Q: The target is an oxidoreductase from Rhizobium: MALINQLGYEIPDRWIYPAAGEHGSFAAFHVGSVDIIERLDAAPVCGRPTGVLLNSESPLGVVAELLERIDLIVVPFAKLRDGRGFTLARALRGQHGYMGDVRAIGDLLPDQLQLLVQCGFTSIVLPPNHPASQWRPAQLPTSGAAVQPKPLLQRLVRRSQ

The starting design is a 63-residue minibinder: SEALEALVRIAREFLKKRLPGSSEAIVEEYGDEKDEETARYYLSVASIYSPEIEAAWNALKAQ

This is the structural model for those sequences.
């Protein structure tokens, strides 16, 4: 699967997402489902890269105390008319002040790039039918308004100290 | 309500301009149906672009 940043340029994806119907894990560079968040809460604090997959119905309160430990939050878009992911991202950035990478995955279209960025998304896992070349806008993006996540290396170094 | 249905129509027309590809895909996949899920999509997405639509929707939710 291809991964793009807020500007529509392809970037390497180091993360392993859970298979459909599975919860994954919180091992380094693995994305674990919010449904097993207690396993992250119970784990020793360490500097490993940690990713969480939300579901559309989970209140953000279940991850709120753990946000400083989470480097990547993945927000699913189950179907094209499901707008709940936009609301979740806006709440992460606004209400919770989350500064990590917020990533969209699922049923997405290229003309949504600016909308996703405005909501606080910083990366997008592309659906197979919309390759990276379709996501670059015809106009220059308004980069001054976009959220800029702290780089993963800065977050990992800070936590390791 | 009649006011909510009017706001949904305003939101839909607003989004046809901002997200023409997504708007076409919504109509193609779901038709031009006025079910609650499609209406909520139009309202929530248009509210991101338009503080005016957001304020109107918030006012209707408070009733």
């Amino acid at each position: 699967m291809a991964l793009i940043n807020q500007l529509g340029y392809e970037i390497p994806d180091r993360w392993i997402y859970p298979a459909a119907g599975e919860h994954g894990s919180f091992a380094a560079f693995h994305v674990g489902s919010v449904d097993i968040i207690e396993r992250l809460d119970a784990a020793p604090v360490c500097g490993r890269p940690t990713g969480v997959l939300l579901n559309s119905e989970s209140p953000l309160g279940v991850v709120a105390e753990l946000l400083e430990r989470i480097d990547l939050i993945v927000v699913p878009f189950a179907k094209l008319r499901d707008g709940r992911g936009f609301t979740l991202a806006r709440a992460l950035r606004g209400q919770h002040g989350y500064m990590g990478d917020v990533r969209a995955i699922g049923d997405l279209l290229p003309d949504q790039l600016q909308l996703l960025v405005q909501c606080g998304f910083t990366s997008i896992v592309l659906p197979p039918n919309h390759p990276a070349s379709q996501w670059r806008p015809a106009q220059l993006p308004t980069s001054g308004a976009a959220v800029q996540p702290k780089p993963l290396l800065q977050r990992l170094v800070r936590r390791s100290q | 309500s009649e006011a909510l249905e009017a706001l949904v129509r305003i939101a839909r027309e607003f989004l046809k301009k901002r997200l023409p590809g997504s708007s076409e895909a919504i109509v193609e996949e779901y038709g031009d149906e006025k079910d609650e899920e499609t209406a909520r999509y139009y309202l929530s997405v248009a509210s991101i672009y338009s503080p005016e639509i957001e304020a109107a929707w918030n006012a209707l939710k408070a009733q």

Where do they meet?

A: All structures and outcomes here are computed predictions, not measurements. The binder's second and third helices cover a target site with a charged loop around Lys79 and Arg81, a hydrophobic patch at Phe86 and Leu115, and a polar edge at Asp111 and Gln112. Mutations are always in the binder, and each variant is compared with the parent sequence, the best design so far.

Q: What do L19Y and G21R do?

A: They are predicted to impair binding severely. In the parent sequence, loop residue Leu19 rests against target Asp111, and the Gly21 backbone in helix 2 hydrogen-bonds to it. The variant cannot be placed reliably on the target, and neither mutation can be blamed alone.

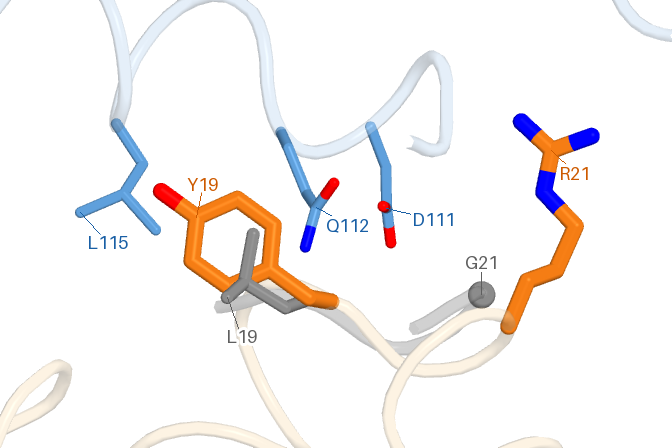
L19Y and G21R overlaid on the parent pose, with old side chains gray, new ones orange, and target Asp111, Gln112 and Leu115 blue. Only one of the repeated predictions is pictured each time, with dashes for its possible hydrogen bonds; the text goes by what most predictions agree on, which may be fewer bonds.

Q: What about G21R with I48V?

A: This pair is predicted to improve binding. Arg21 keeps the backbone hydrogen bond to target Asp111 and adds packing against it. In helix 3, the smaller Val48 gives up target Phe86 and Arg90, keeps Leu115 and Cys119, and packs against Gln118. Binder Tyr41 also gains contacts with target Asp82, Gly83 and Gln112. The helices may seat better, though the credit cannot be divided. Both mutations carry forward.

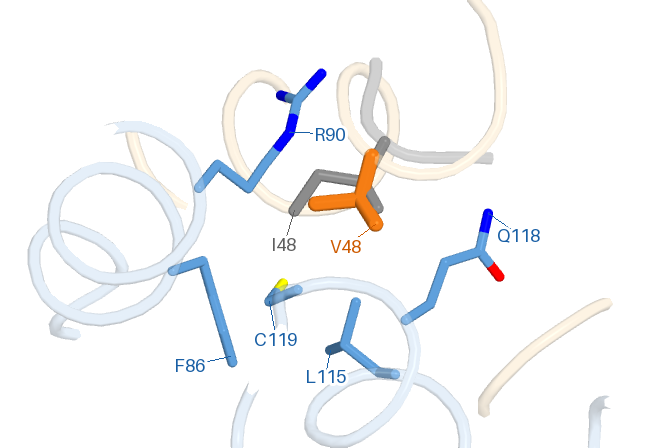
I48V beside target Phe86, Arg90, Leu115, Gln118 and Cys119.

Q: And E54R, in helix 4?

A: It is predicted to impair binding greatly. Glu54 forms a salt bridge with target Arg90, so reversing its charge probably turns attraction into repulsion. No dependable complex emerges.

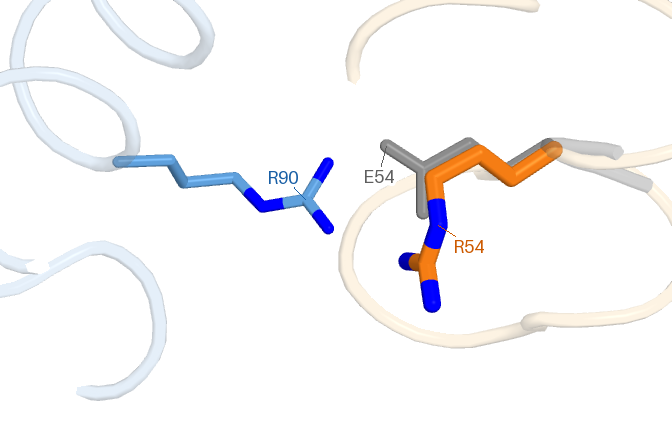
E54R overlaid on the parent pose near target Arg90.

Q: How do R21L and Y30R fare?

A: Predicted binding is badly impaired, and the binder's position becomes uncertain. Arg21 lies against target Asp111 and Tyr30 against target Arg81. Leucine cannot complement an acid, and arginine would face a like charge, so either could contribute.

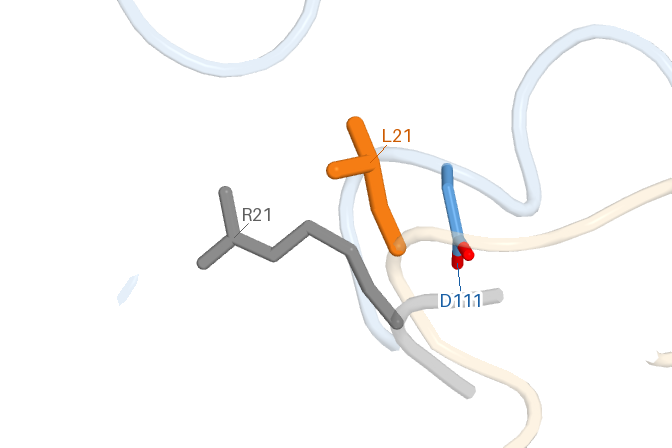
R21L overlaid on the parent pose near target Asp111.

Q: What happens with E29Q?

A: It is predicted to improve binding. Glu29, in helix 2, sits near target Asp107, another negative charge. Neutral Gln29 only grazes target Leu80, so the benefit probably comes from removing repulsion. It joins the parent sequence.

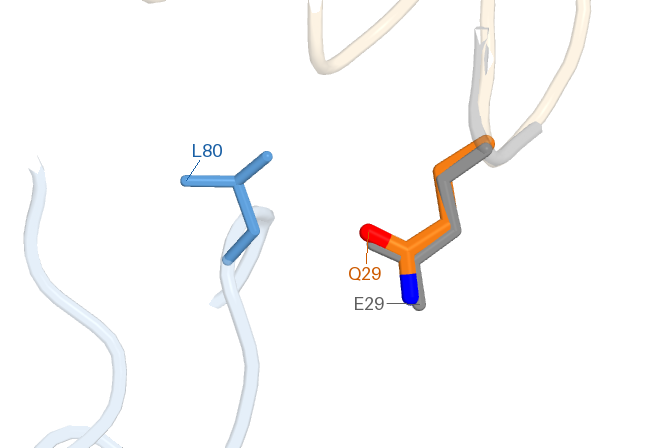
E29Q near target Leu80, with the old binder overlaid on the new pose.

Q: What about L19N with R40D?

A: Together they are predicted to impair binding. Asn19 trades packing against target Asp111 for a hydrogen bond to its backbone, while binder Tyr41 loses target Asp82 and Gly83. Position 40 has no lasting target contact in either form. The new bond apparently fails to repay the lost packing.

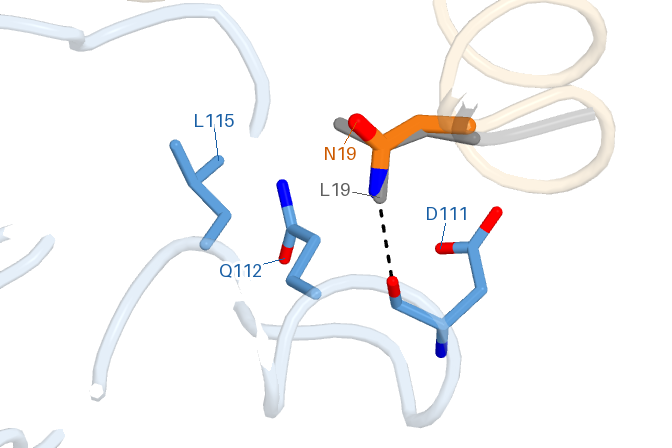
L19N beside target Asp111, Gln112 and Leu115.

Q: And A3Y with Y41W?

A: This variant is predicted to impair binding. Tyr41, in helix 3, fits against target Arg81, Asp82, Gly83 and Phe86 and hydrogen-bonds to Gln112. The bulkier Trp41 keeps only Arg81 from that set and bonds to the target's Leu80 backbone. Position 3 makes no stable target contact, so Y41W is the likelier cause, though it is not isolated.

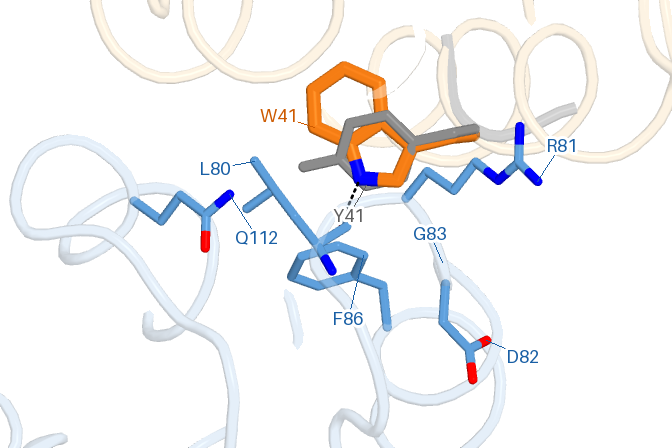
Y41W among target Leu80, Arg81, Asp82, Gly83, Phe86 and Gln112.

Q: What do K16L and S44I do?

A: They leave predicted binding about the same. Ser44, in helix 3, merely brushes target Gly83, whereas Ile44 packs against Gly83 and Phe86. However, binder Tyr41 loses target Asp82 and Phe86, and binder Ser22 loses its hydrogen bond to target Gln112, so gains and losses may cancel. Position 16 does not steadily engage the target. Neither mutation is kept.

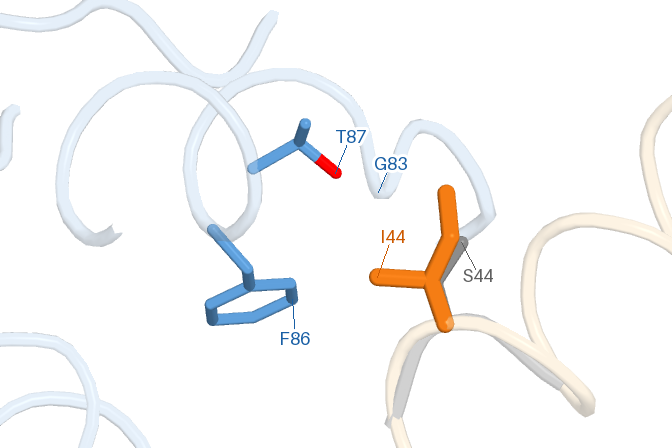
S44I beside target Gly83, Phe86 and Thr87.

Q: How does L19N fare alone?

A: It is predicted to impair binding severely, with no reliable placement. This suggests that a small polar side chain cannot replace leucine's packing against target Asp111. The contacts do not explain why the loss is milder alongside R40D.

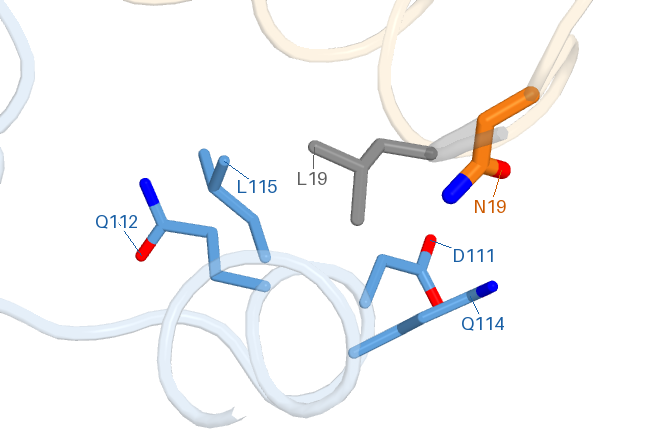
L19N near target Asp111, Gln112, Gln114 and Leu115.

Q: And K16L with L19N?

A: Again, predicted binding is greatly impaired and the complex is uncertain. Leu19's packing is removed as before, and leucine at position 16, in helix 1, offers no rescue.

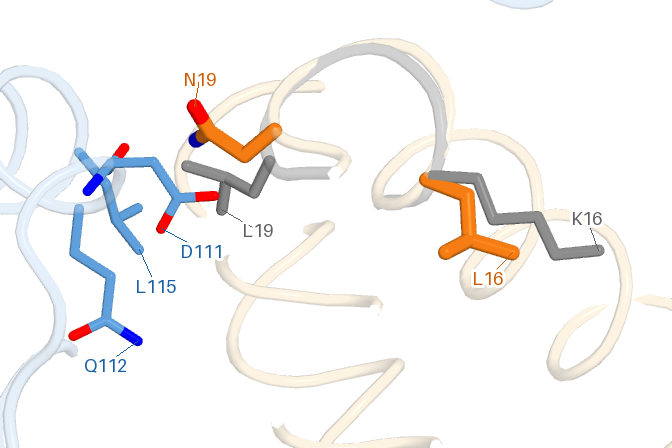
L19N and K16L overlaid on the parent pose, with target Asp111, Gln112 and Leu115.

Q: What about A6E with E52Q?

A: Binding is predicted to stay essentially unchanged. These positions, in helices 1 and 4, have no persistent target contact before or after, which may be why their charge matters little. The parent sequence stands.

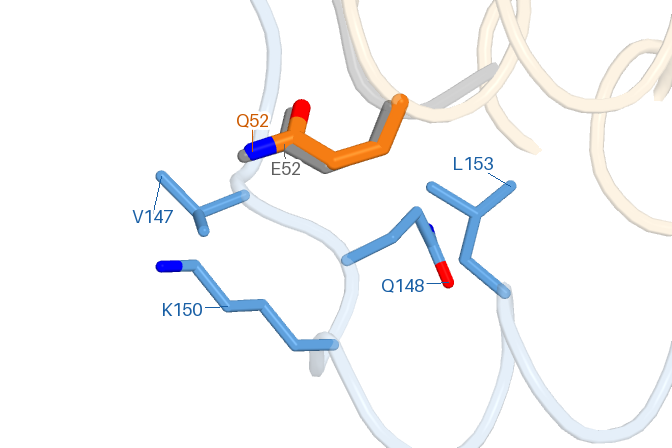
E52Q with target Val147, Gln148, Lys150 and Leu153.

Q: What happens with R21L and Y30L?

A: They are predicted to impair binding sharply, leaving no trustworthy arrangement. In the current parent sequence, Arg21 packs against target Pro110 and Asp111 and hydrogen-bonds to His130 and Gln134. Leucine's side chain cannot make such bonds, and at position 30 it lacks a ring to lay against target Arg81. Either loss could matter.

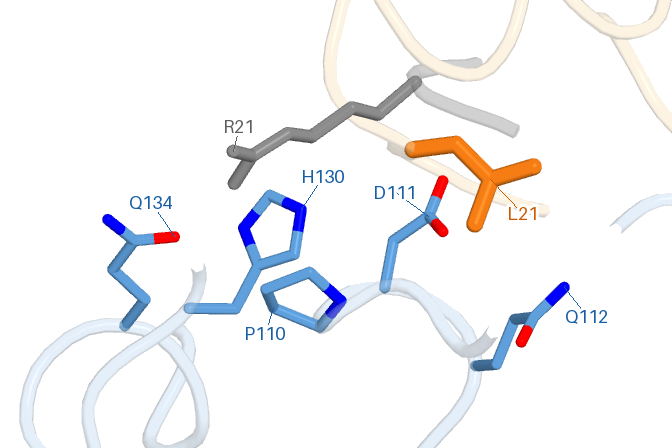
R21L overlaid on the parent pose near target Pro110, Asp111, His130 and Gln134.

Q: And S22H with Q63T?

A: This pair is predicted to impair binding strongly. Ser22, in helix 2, hydrogen-bonds to target Asp111 and Gln112. His22 keeps the backbone bond to Asp111 but exchanges the side-chain bonds for packing against target Leu80 and Gln112. That exchange is the likelier cause, since terminal residue 63 holds no steady contact.

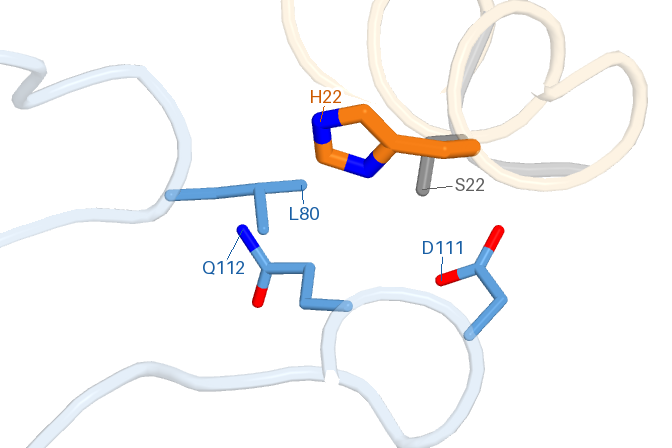
S22H near target Leu80, Asp111 and Gln112, with the old binder overlaid on the new pose.

Q: What does S44I do alone?

A: Predicted binding hardly changes. Ile44 again covers target Gly83 and Phe86, a reasonable hydrophobic match, but that contact is not enough by itself. The parent sequence keeps serine.

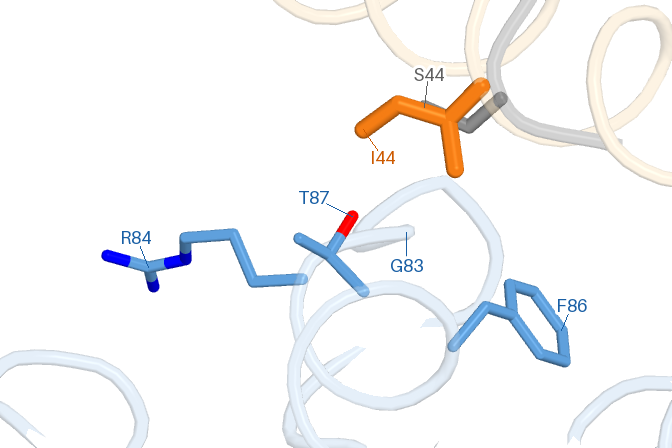
S44I near target Gly83, Arg84, Phe86 and Thr87.

Q: And F14L with S44I?

A: The combination is predicted to improve binding, and both mutations carry forward. Ile44 makes the same contacts, and binder Val48 now reaches target Arg90. Since S44I alone is neutral, F14L makes the difference in this background. Neither Phe14 nor Leu14, in helix 1, steadily touches the target, so direct contacts do not explain it. Altered packing within the binder is one possibility.

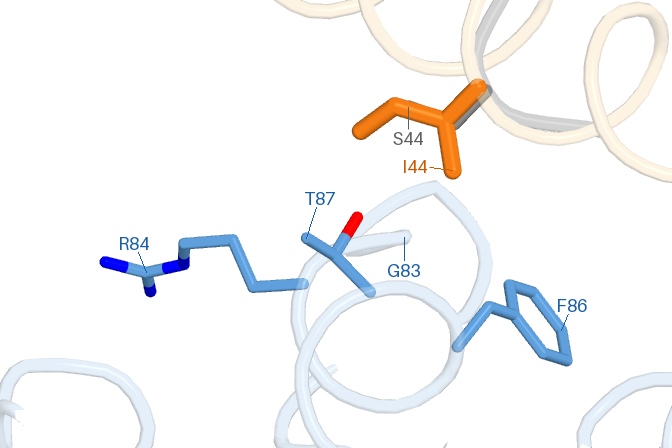
S44I with target Gly83, Arg84, Phe86 and Thr87.

Q: How do L19F and S22L fare?

A: Binding is predicted to remain much the same, and neither is kept. Position 19 moves its packing from target Asp111 to Leu115, while Leu22 gives up serine's hydrogen bonds and rests against target Gln112. Binder Arg21 loses target Pro110 and its backbone bond to Asp111, but gains a salt bridge with that aspartate. The new contacts may compensate for the old.

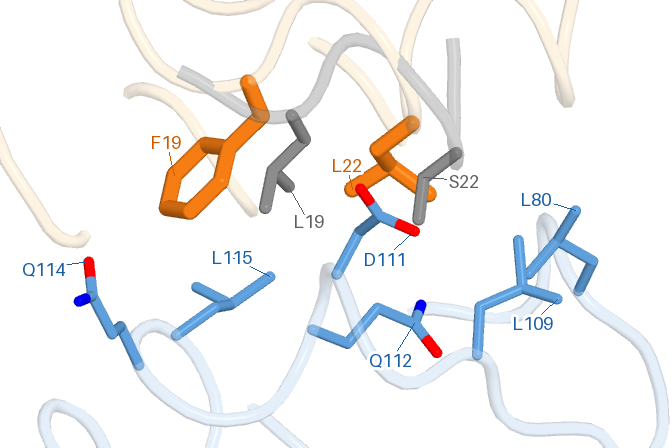
S22L and L19F among target Leu80, Leu109, Asp111, Gln112 and Leu115.

Q: What about S22R?

A: It is predicted to impair binding severely. Arg22 loses serine's side-chain bond to target Asp111, yet gains a salt bridge with Asp107, bonds to the Leu80 and Asp107 backbones, and packing against Leu80 and Leu109. These contacts do not explain the result, though confining a large charged group may be costly.

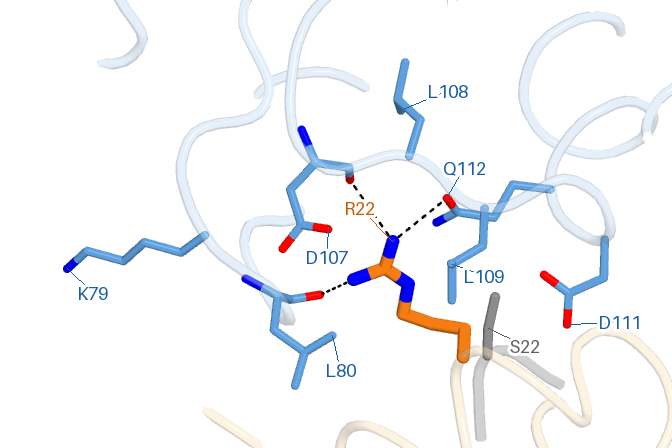
S22R among target Leu80, Asp107, Leu109, Asp111 and Gln112.

Q: And I26M with Y30N?

A: Predicted binding is heavily impaired. Ile26 packs against target Leu80 and Arg81, and Tyr30 against Arg81. Met26 meets target Gln112 instead, and Asn30 has no stable partner. The binder shifts, and its Leu19 and Arg21 lose contacts at target Asp111 and Pro110, suggesting that the original pair holds helix 2 in place.

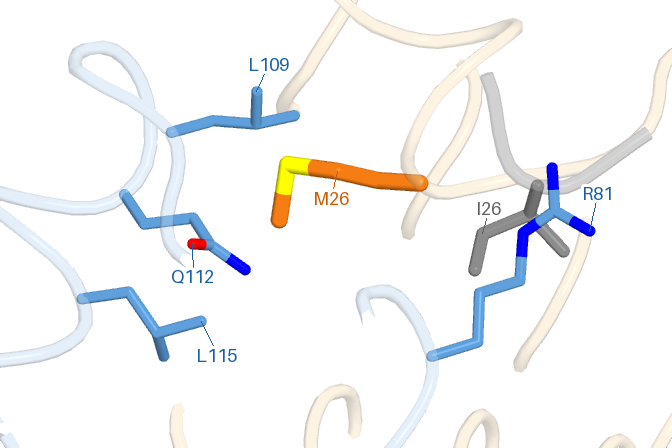
I26M near target Arg81, Leu109, Gln112 and Leu115, with the old binder overlaid on the new pose.

Q: What do P20S and D35L do?

A: They are predicted to impair binding greatly, and no convincing complex forms. Pro20 only skims target Asp111 but may shape the start of helix 2. Loop residue Asp35 forms a salt bridge with target Arg81, which leucine cannot make. Their effects cannot be separated.

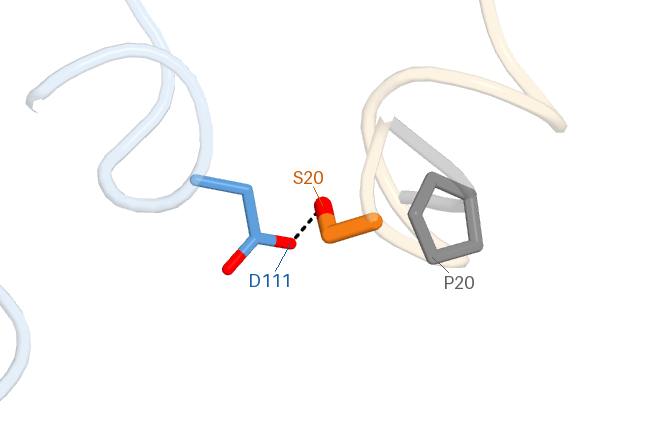
P20S beside target Asp111.

Q: Which design is best overall?

A: The one carrying F14L, G21R, E29Q, S44I and I48V, which together are predicted to improve binding greatly over the start, with a confidently modelled interface: SEALEALVRIARELLKKRLPRSSEAIVEQYGDEKDEETARYYLIVASVYSPEIEAAWNALKAQ

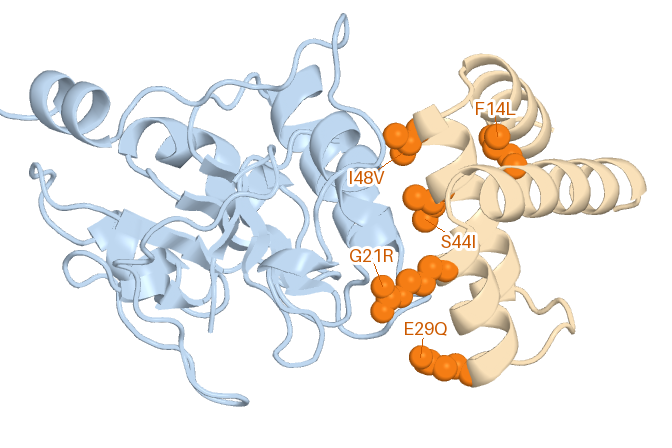
The final complex, with the target pale blue, the binder pale orange and side chains that differ from the start as orange spheres.

Q: What does this target want from a binder?

A: The predictions favor acids facing its basic residues: binder Asp35 and Glu37 at target Arg81, Glu37 also at Lys79, and binder Glu54 at target Arg90. The binder further surrounds Arg81 with a hydrogen bond from Thr38 and packing from Ile26, Tyr30 and Tyr41. Near target Asp107, neutral glutamine is favored over glutamate at binder position 29.

Around target Asp111, they favor hydrophobic Leu19, long polar Arg21 and small, hydrogen-bonding Ser22 on the binder, although phenylalanine at 19 with leucine at 22 is tolerated. The target's Phe86 and Leu115 patch suits aliphatic side chains at binder positions 44, 45 and 48, flanked by Tyr41 and Tyr49, with Ile44 part of a gain only alongside Leu14.

The predictions argue against asparagine at 19 and arginine at 22 or 54. Less directly, through paired mutations, they disfavor histidine at 22, tryptophan at 41, leucine at 21 and stripping away the side chains around target Arg81. Extra contacts alone do not ensure better predicted binding.